# Substitutions in a minibinder against a mycobacterial hydroxylase

Target, a hydroxylase from Mycobacterium (possibly a single domain of it): MTAPKSPAPPAATSEQLTDSVSSGVSADHPGVNELFALLAYGEVAAFYRLTDEARMAPNLRGRINMASMAAAEMNHYEVLRDSLERRGVDVVPAMTKYASALENYHRG

Starting binder, 77 residues: MKKIKVKFKKKKDVIKLILYLIFVDEDVDLEEFVNKIPEEEYNELVKKYPTQGRILKKMSLKELLYYANKLVEEKEN

The site is mostly helical. One end is formed by the target's loop residue H29 and the neighboring G31 and V32. Next comes a hydrophobic stretch of L35, F36, L38 and L39, followed by G42, E43 and A46. Target E73, H76, V79, L80 and R87 line one side, and Y105 and H106 lie near the target's C-terminus. The binder faced this surface mainly with helices 1, 4 and 5.

All structures and changes in binding described here were predicted, not measured. Substitutions always refer to the binder, and each mutant was built from and compared with the parent, meaning the best design up to that point.

## 1. I22K/L71I/E74M

In the starting binder, I22 rested on target F36, and L71 lay against target V32 and F36. E74 touched target V32 and formed a salt bridge with target R87.

Our model estimated that these substitutions greatly diminished binding. The mutant could not be placed reliably, so there were no new contacts to read. A charge beside a phenyl ring, a β-branched residue in a helix and a lost salt bridge are all plausible costs.

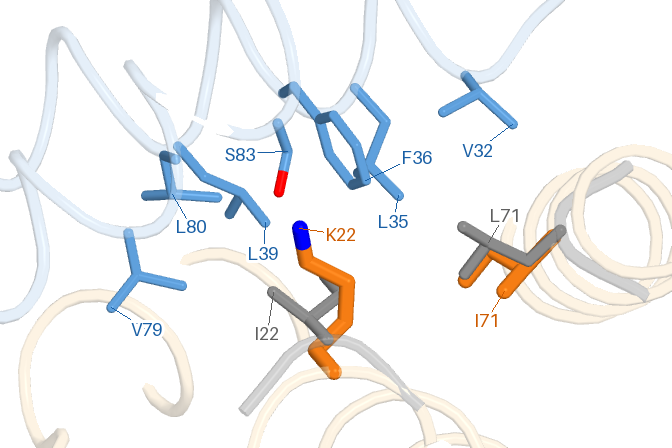
I22K and L71I overlaid on the parent's pose near target V32, L35 and F36, with old side chains in gray, new ones in orange and target residues in blue. In every panel, a dashed line is a polar contact in that particular model; the text follows the consensus of the predictions, so the two can differ.

## 2. I22Q/E26V

Binder I22 contacted target F36, while the loop residue E26 had no lasting partner.

Following I22Q/E26V, the complex showed severely impaired binding in the prediction, again without a trustworthy pose. Both lysine and glutamine had now accompanied a large loss, suggesting that position 22 needs a nonpolar side chain, although neither was tested alone.

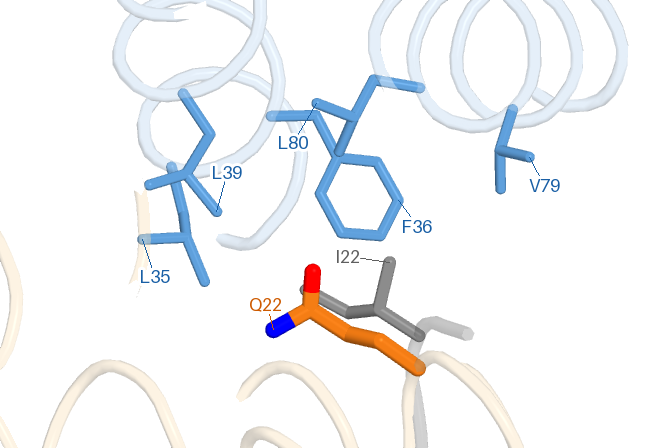
I22Q overlaid on the parent's pose, with target L35, F36 and L39.

## 3. K58R/Y67H/K70Q

Binder K58 made no stable contact. Y67 lay against target G31 and L35, and K70 only grazed target V32.

These substitutions likely made a tighter binder, according to the model, and the mutant became the parent. R58 hydrogen-bonded to target H106. H67 kept the tyrosine's contacts and added a hydrogen bond to the backbone of target G31. Q70 also bonded to that backbone and settled against target H29 and G31, while binder E74 gained contact with H29.

Glycine leaves its backbone accessible, which may explain why polar side chains suited this spot. The credit belongs to the three substitutions together.

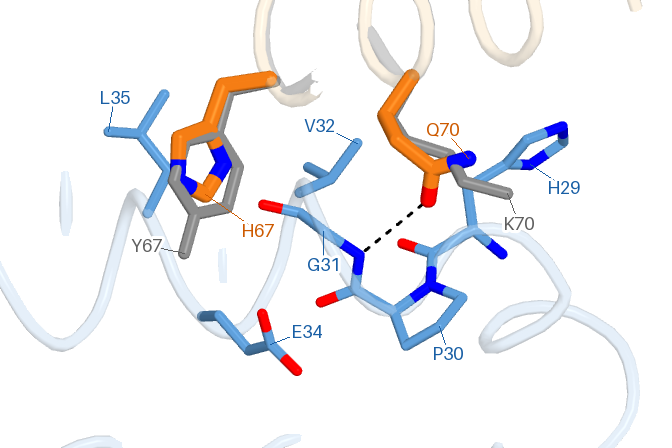
Y67H and K70Q beside target H29, G31, V32 and L35.

## 4. Y49L/E63L

Binder Y49, in a loop, leaned on target H76. E63 in helix 5 had no regular contact.

With Y49L/E63L, the binder was predicted to bind much worse, and its position on the target was uncertain. Leucine may be a poor replacement for an aromatic ring against histidine. E63L also removed a charge from the binder, with unknown effect.

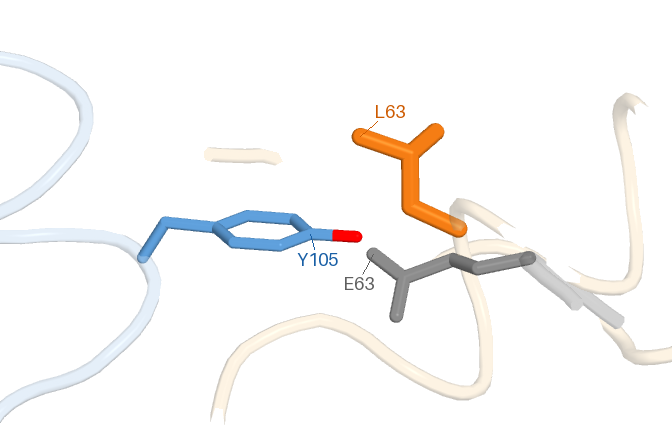
E63L overlaid on the parent's pose, with target Y105.

## 5. Y49L/L71P

This mutant replaced Y49, the partner of target H76, along with L71, which covered target V32 and F36.

Our model estimated a large drop in binding and found no dependable arrangement. Proline lacks the amide hydrogen needed within a helix, so L71P could have distorted helix 5. Since Y49L was shared with the previous mutant, it could also account for both results.

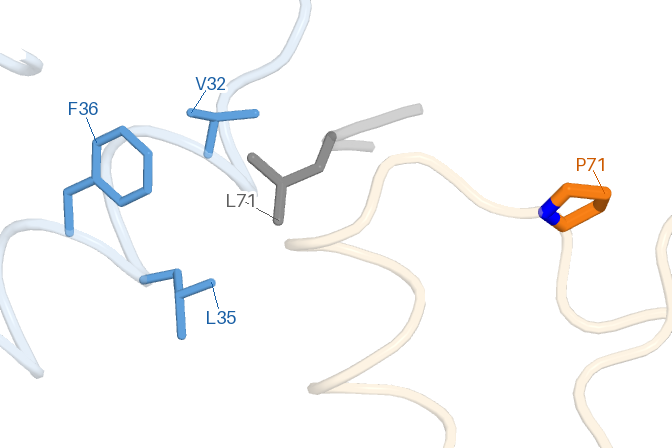
L71P overlaid on the parent's pose near target V32, L35 and F36.

## 6. R58K/M59F

Binder R58 hydrogen-bonded to target H106, and the loop residue M59 brushed target L35 and L38.

After these substitutions, modelled binding was badly impaired and the binder shifted. K58 now touched target S14, F59 met target S14, L17 and L35, and binder E63 bonded to target T18. Meanwhile, binder Y66 and H67 both lost hydrogen bonds to the target G31 backbone. The new contacts near the target's N-terminus apparently did not make up for those lost.

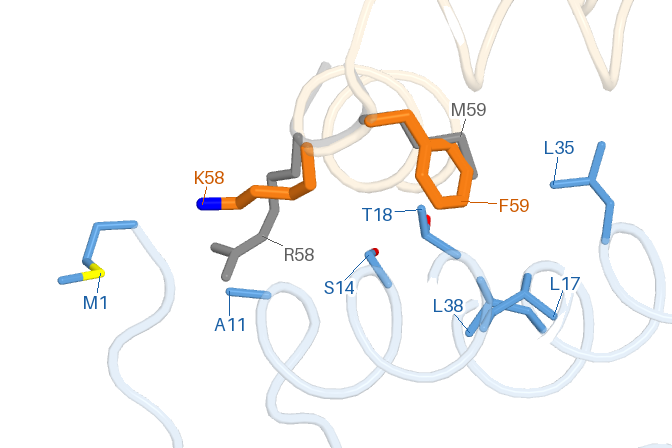
M59F and R58K near target S14, L17 and L35, with the parent superimposed on the mutant's pose.

## 7. I18V/T51Y/H67I

Binder I18 lightly touched target L35. T51 fitted against target G42, E43 and A46 and hydrogen-bonded to target E73. H67 contacted target G31 and L35, bonding to the glycine's backbone.

The combination likely made a far looser binder, by the model's estimate. In a displaced pose, V18 had no steady partner, Y51 reached target P7, A8 and A46, and I67 met target V32 and L35. Binder I55 lost target L38, and Y66 lost its bond to target G31. Tyrosine was probably too large for the threonine's place, and an isoleucine side chain cannot hydrogen-bond.

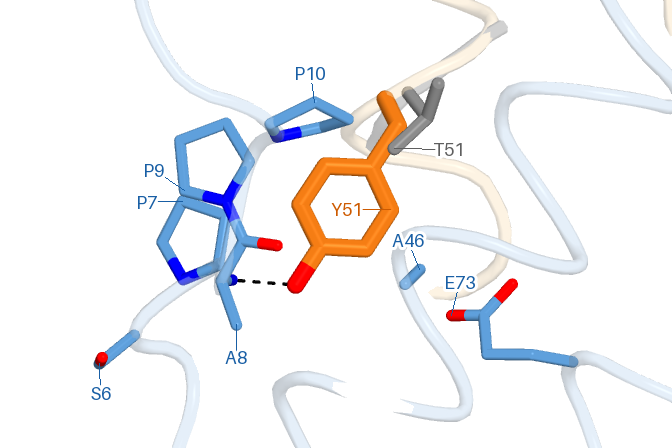
T51Y with target P7, A8, A46 and E73, the parent superimposed on the mutant's pose.

## 8. L71V/E74K

Binder L71 spanned target V32 and F36. E74 touched target H29 and V32 and paired with target R87.

With both substitutions made, the binder was expected to bind much worse. V71 retained F36 but no longer reached V32, and K74 only skimmed H29 and R87. Binder I22 gained target L80 and binder E26 formed a salt bridge with target R86, seemingly too little to compensate. Reversing a charge next to arginine and shortening a hydrophobic side chain could each have contributed.

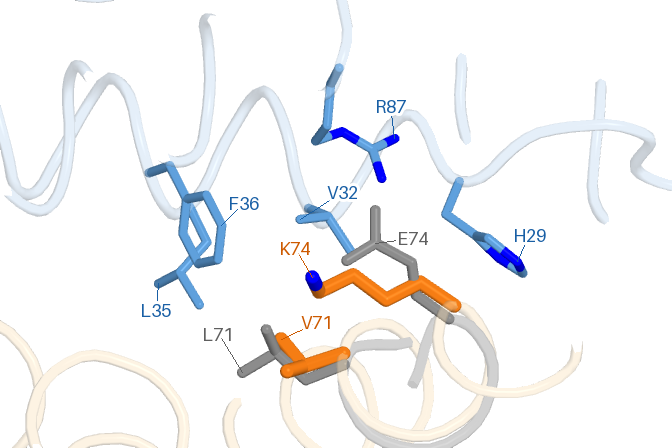
E74K and L71V near target H29, V32, F36 and R87, with the parent superimposed on the mutant's pose.

## 9. K48N/T51N/Q70T

Binder K48 made a backbone hydrogen bond with target H76. T51 sat against target G42, E43 and A46 and bonded to target E73, while Q70 engaged target H29 and G31.

Our model estimated that binding fell sharply, and the binder moved. N48 hardly reached H76, N51 kept only A46, and T70 touched target V32. Binder Y66 and H67 lost their bonds to target G31 as well. Asparagine lacks threonine's methyl group, and threonine lacks glutamine's reach, so both ends of the interface may have suffered.

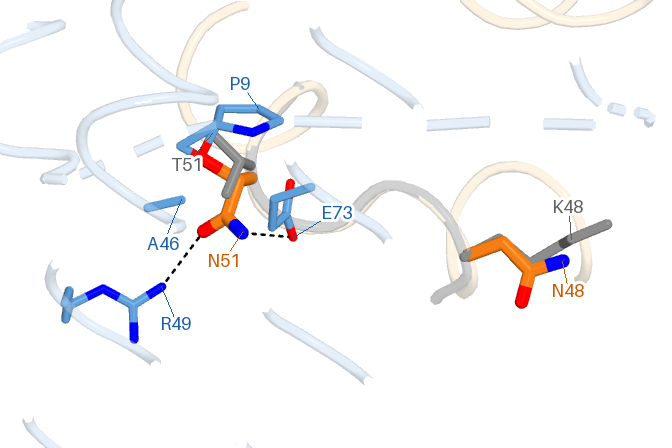
T51N and K48N with target A46, R49 and E73, the parent superimposed on the mutant's pose.

## 10. R58F/H67F/E73Q

Binder R58 bonded to target H106, and H67 bonded to target G31 while touching target L35. The binder's own E73 lay against target H29.

Following these changes, the complex showed greatly impaired binding in the model, with a shifted pose. F58 and Q73 had no persistent contacts, and F67 kept only L35. Binder Y66 and Q70 also lost their bonds to target G31. Phenylalanine offers a ring without histidine's polar nitrogens, so those nitrogens may help hold the neighboring side chains in register.

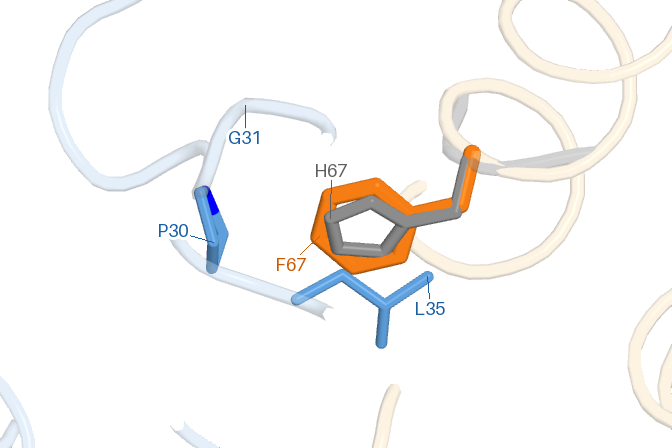
H67F with target P30, G31 and L35, the parent superimposed on the mutant's pose.

## 11. Q52S/E63K

Binder Q52 contacted target L39 and E43 and hydrogen-bonded to the latter. E63 had no steady partner.

The pair likely made a tighter binder in the prediction, and this mutant became the parent. S52 kept the contact with L39 and bonded to E43 through both its side chain and its backbone. A smaller residue may let the start of helix 4 approach the carboxylate more closely. K63 made no stable contact, but its reversed charge could still have helped.

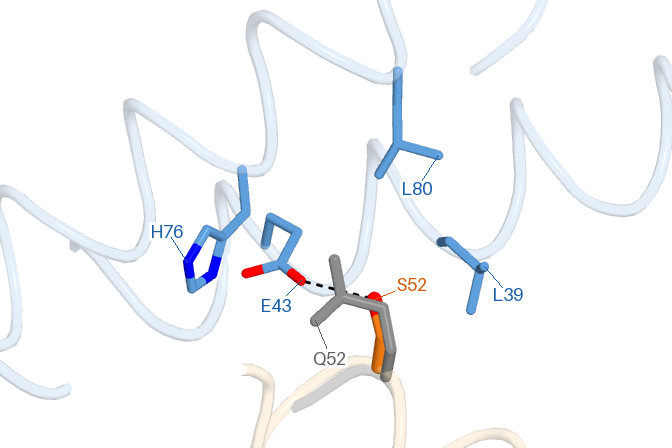
Q52S among target L39, E43, H76 and L80.

## 12. F23R/M59R

Binder F23 nestled against target H76, V79 and L80. M59 made glancing contact with target L35, L38 and Y105.

With arginine at both positions, the binder was predicted to bind far worse, and no convincing complex emerged. Both substitutions put charge next to largely nonpolar surface, where shedding water is costly. F23R is the stronger suspect because it removed more packing.

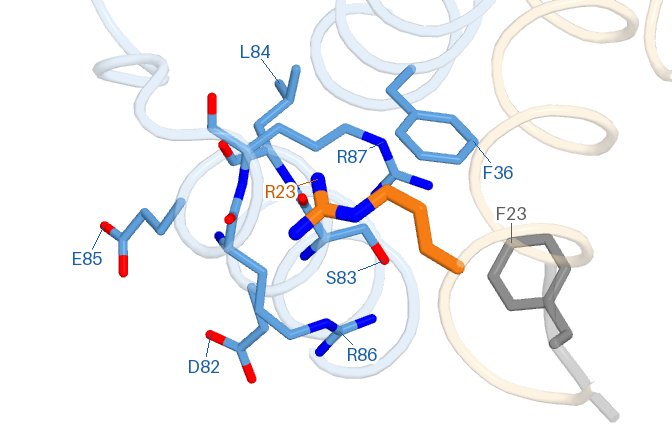
F23R overlaid on the parent's pose, with target F36, S83, R86 and R87.

## 13. R54Q/R58S/E73N

Binder R54 sat close to the like-charged target R49. In this parent, R58 lay against target Y105, and binder E73 just reached target H29.

Our model estimated that these substitutions diminished binding. None of the new side chains held a contact, and binder Y66 lost its bond to target G31. Any relief of charge repulsion was apparently outweighed, perhaps because serine cannot reach Y105.

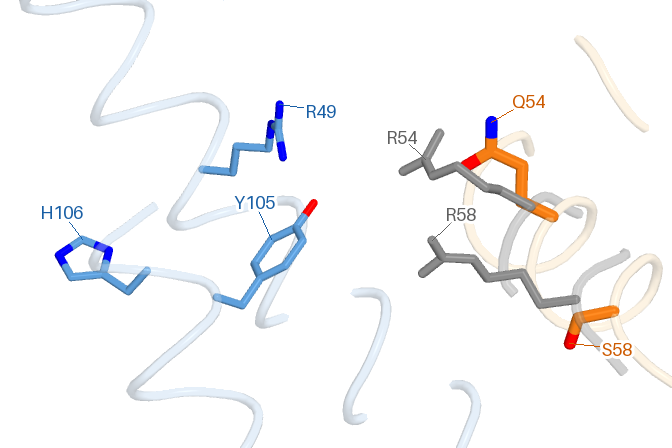
R58S and R54Q with target R49, Y105 and H106.

## 14. S60A/H67N/Q70H

Binder S60, in a loop, had no regular partner. H67 and Q70 both bonded to the target G31 backbone, and touched target L35 and H29, respectively.

After these substitutions, predicted binding was severely impaired and the pose was unreliable. Asparagine and histidine can both donate hydrogen bonds, so polarity alone seems insufficient here, and length and shape probably matter too. S60A might also have disturbed the loop.

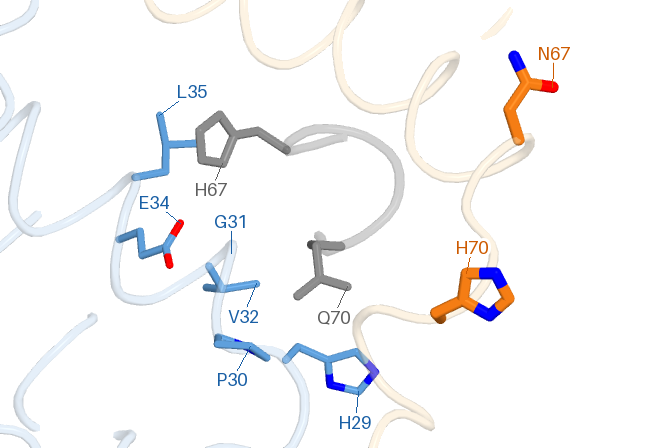
H67N and Q70H overlaid on the parent's pose near target H29, G31 and L35.

## 15. D27P/Q70K

The binder's loop residue D27 had no stable contact. Q70 lay against target H29 and G31 and bonded to the G31 backbone.

D27P/Q70K likely made a looser binder, as modelled. P27 also lacked a partner, and K70 merely grazed target V32, as in the starting design. Binder H67 lost its packing against target G31, and E74 lost target H29. This supports a role for Q70 in the earlier gain, though the proline could have had its own cost.

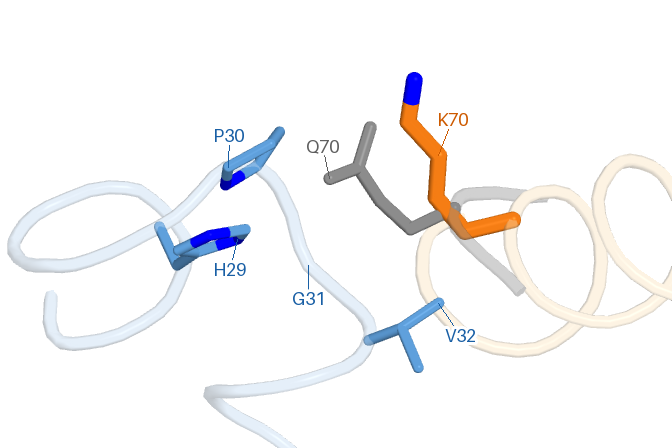
Q70K beside target H29, P30, G31 and V32.

## 16. S52M/Q70L

Binder S52 touched target L39 and bonded to target E43, while Q70 engaged target H29 and G31.

With these substitutions, the binder was expected to bind worse. M52 reached target L39, E43, H76 and L80 but made no hydrogen bond, and L70 kept only its packing against G31. Binder F23 lost target H76 and L80, and T51 lost target G42. Methionine seems to have taken over surface that its neighbors already covered.

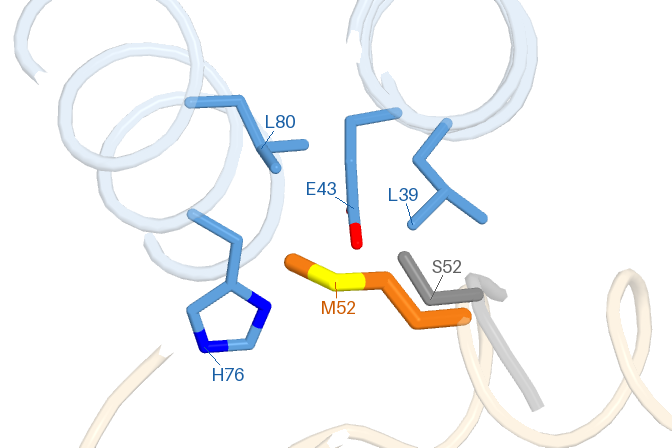
S52M among target L39, E43, H76 and L80.

## 17. I22L/S52N/Q70M

Binder I22 rested on target F36. S52 bonded to target E43 by side chain and backbone, and Q70 bonded to target G31 and touched target H29.

Our model estimated a large loss of binding. L22 contacted target L35 and F36, N52 kept target L39 and only its side-chain bond to E43, and M70 touched G31 without bonding. Binder K63 gained a salt bridge with target E34. The missing hydrogen bonds may have contributed, but the contacts do not explain the size of the drop.

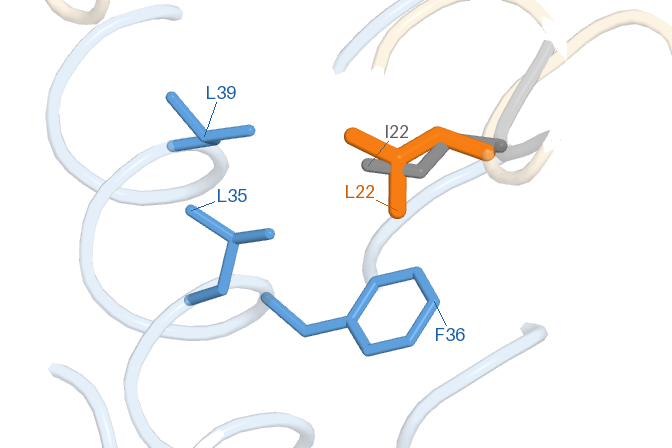
I22L with target L35, F36 and L39, the parent superimposed on the mutant's pose.

## The final design and what the target favors

The best design overall was mutant 11, carrying Q52S/K58R/E63K/Y67H/K70Q. It was predicted to bind far better than the starting binder, with a confidently modelled interface.

Final sequence: MKKIKVKFKKKKDVIKLILYLIFVDEDVDLEEFVNKIPEEEYNELVKKYPTSGRILKRMSLKKLLYHANQLVEEKEN

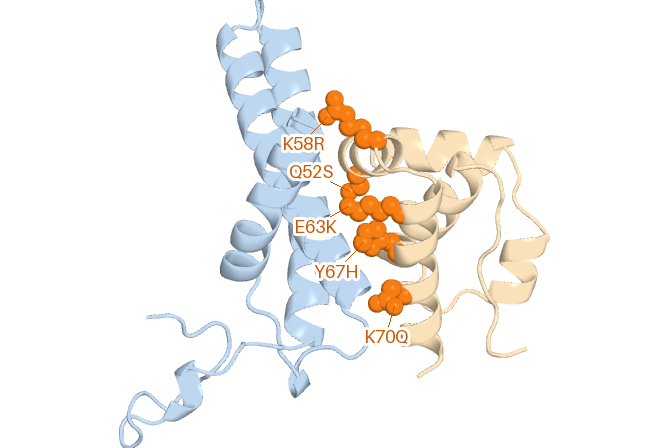
The whole final complex, with the target in pale blue, the binder in pale orange and side chains that differ from the start as orange spheres.

Since substitutions were always tested in groups, preferences at single positions are inferences. The predictions favor a hydrophobic center, with binder I22 and L71 on target F36, I55 on target L38 and L39, and F23 on target H76, V79 and L80. An aromatic Y49 beside target H76 also appears worth keeping.

At one end, they favor well-matched hydrogen-bonding side chains, binder Y66, H67 and Q70, around the target G31 backbone, with an acidic E74 facing target R87. At the other, they favor small hydroxyl-bearing residues, binder T51 and S52, against target E73 and E43. A long R58 reaches target Y105 or H106.

The predictions argue against polar or charged residues in the hydrophobic center, bulk at binder positions 51 and 52, proline within helix 5 and a positive charge opposite target R87. They also disfavor giving up hydrogen bonds to target G31 or E43 for extra nonpolar contact.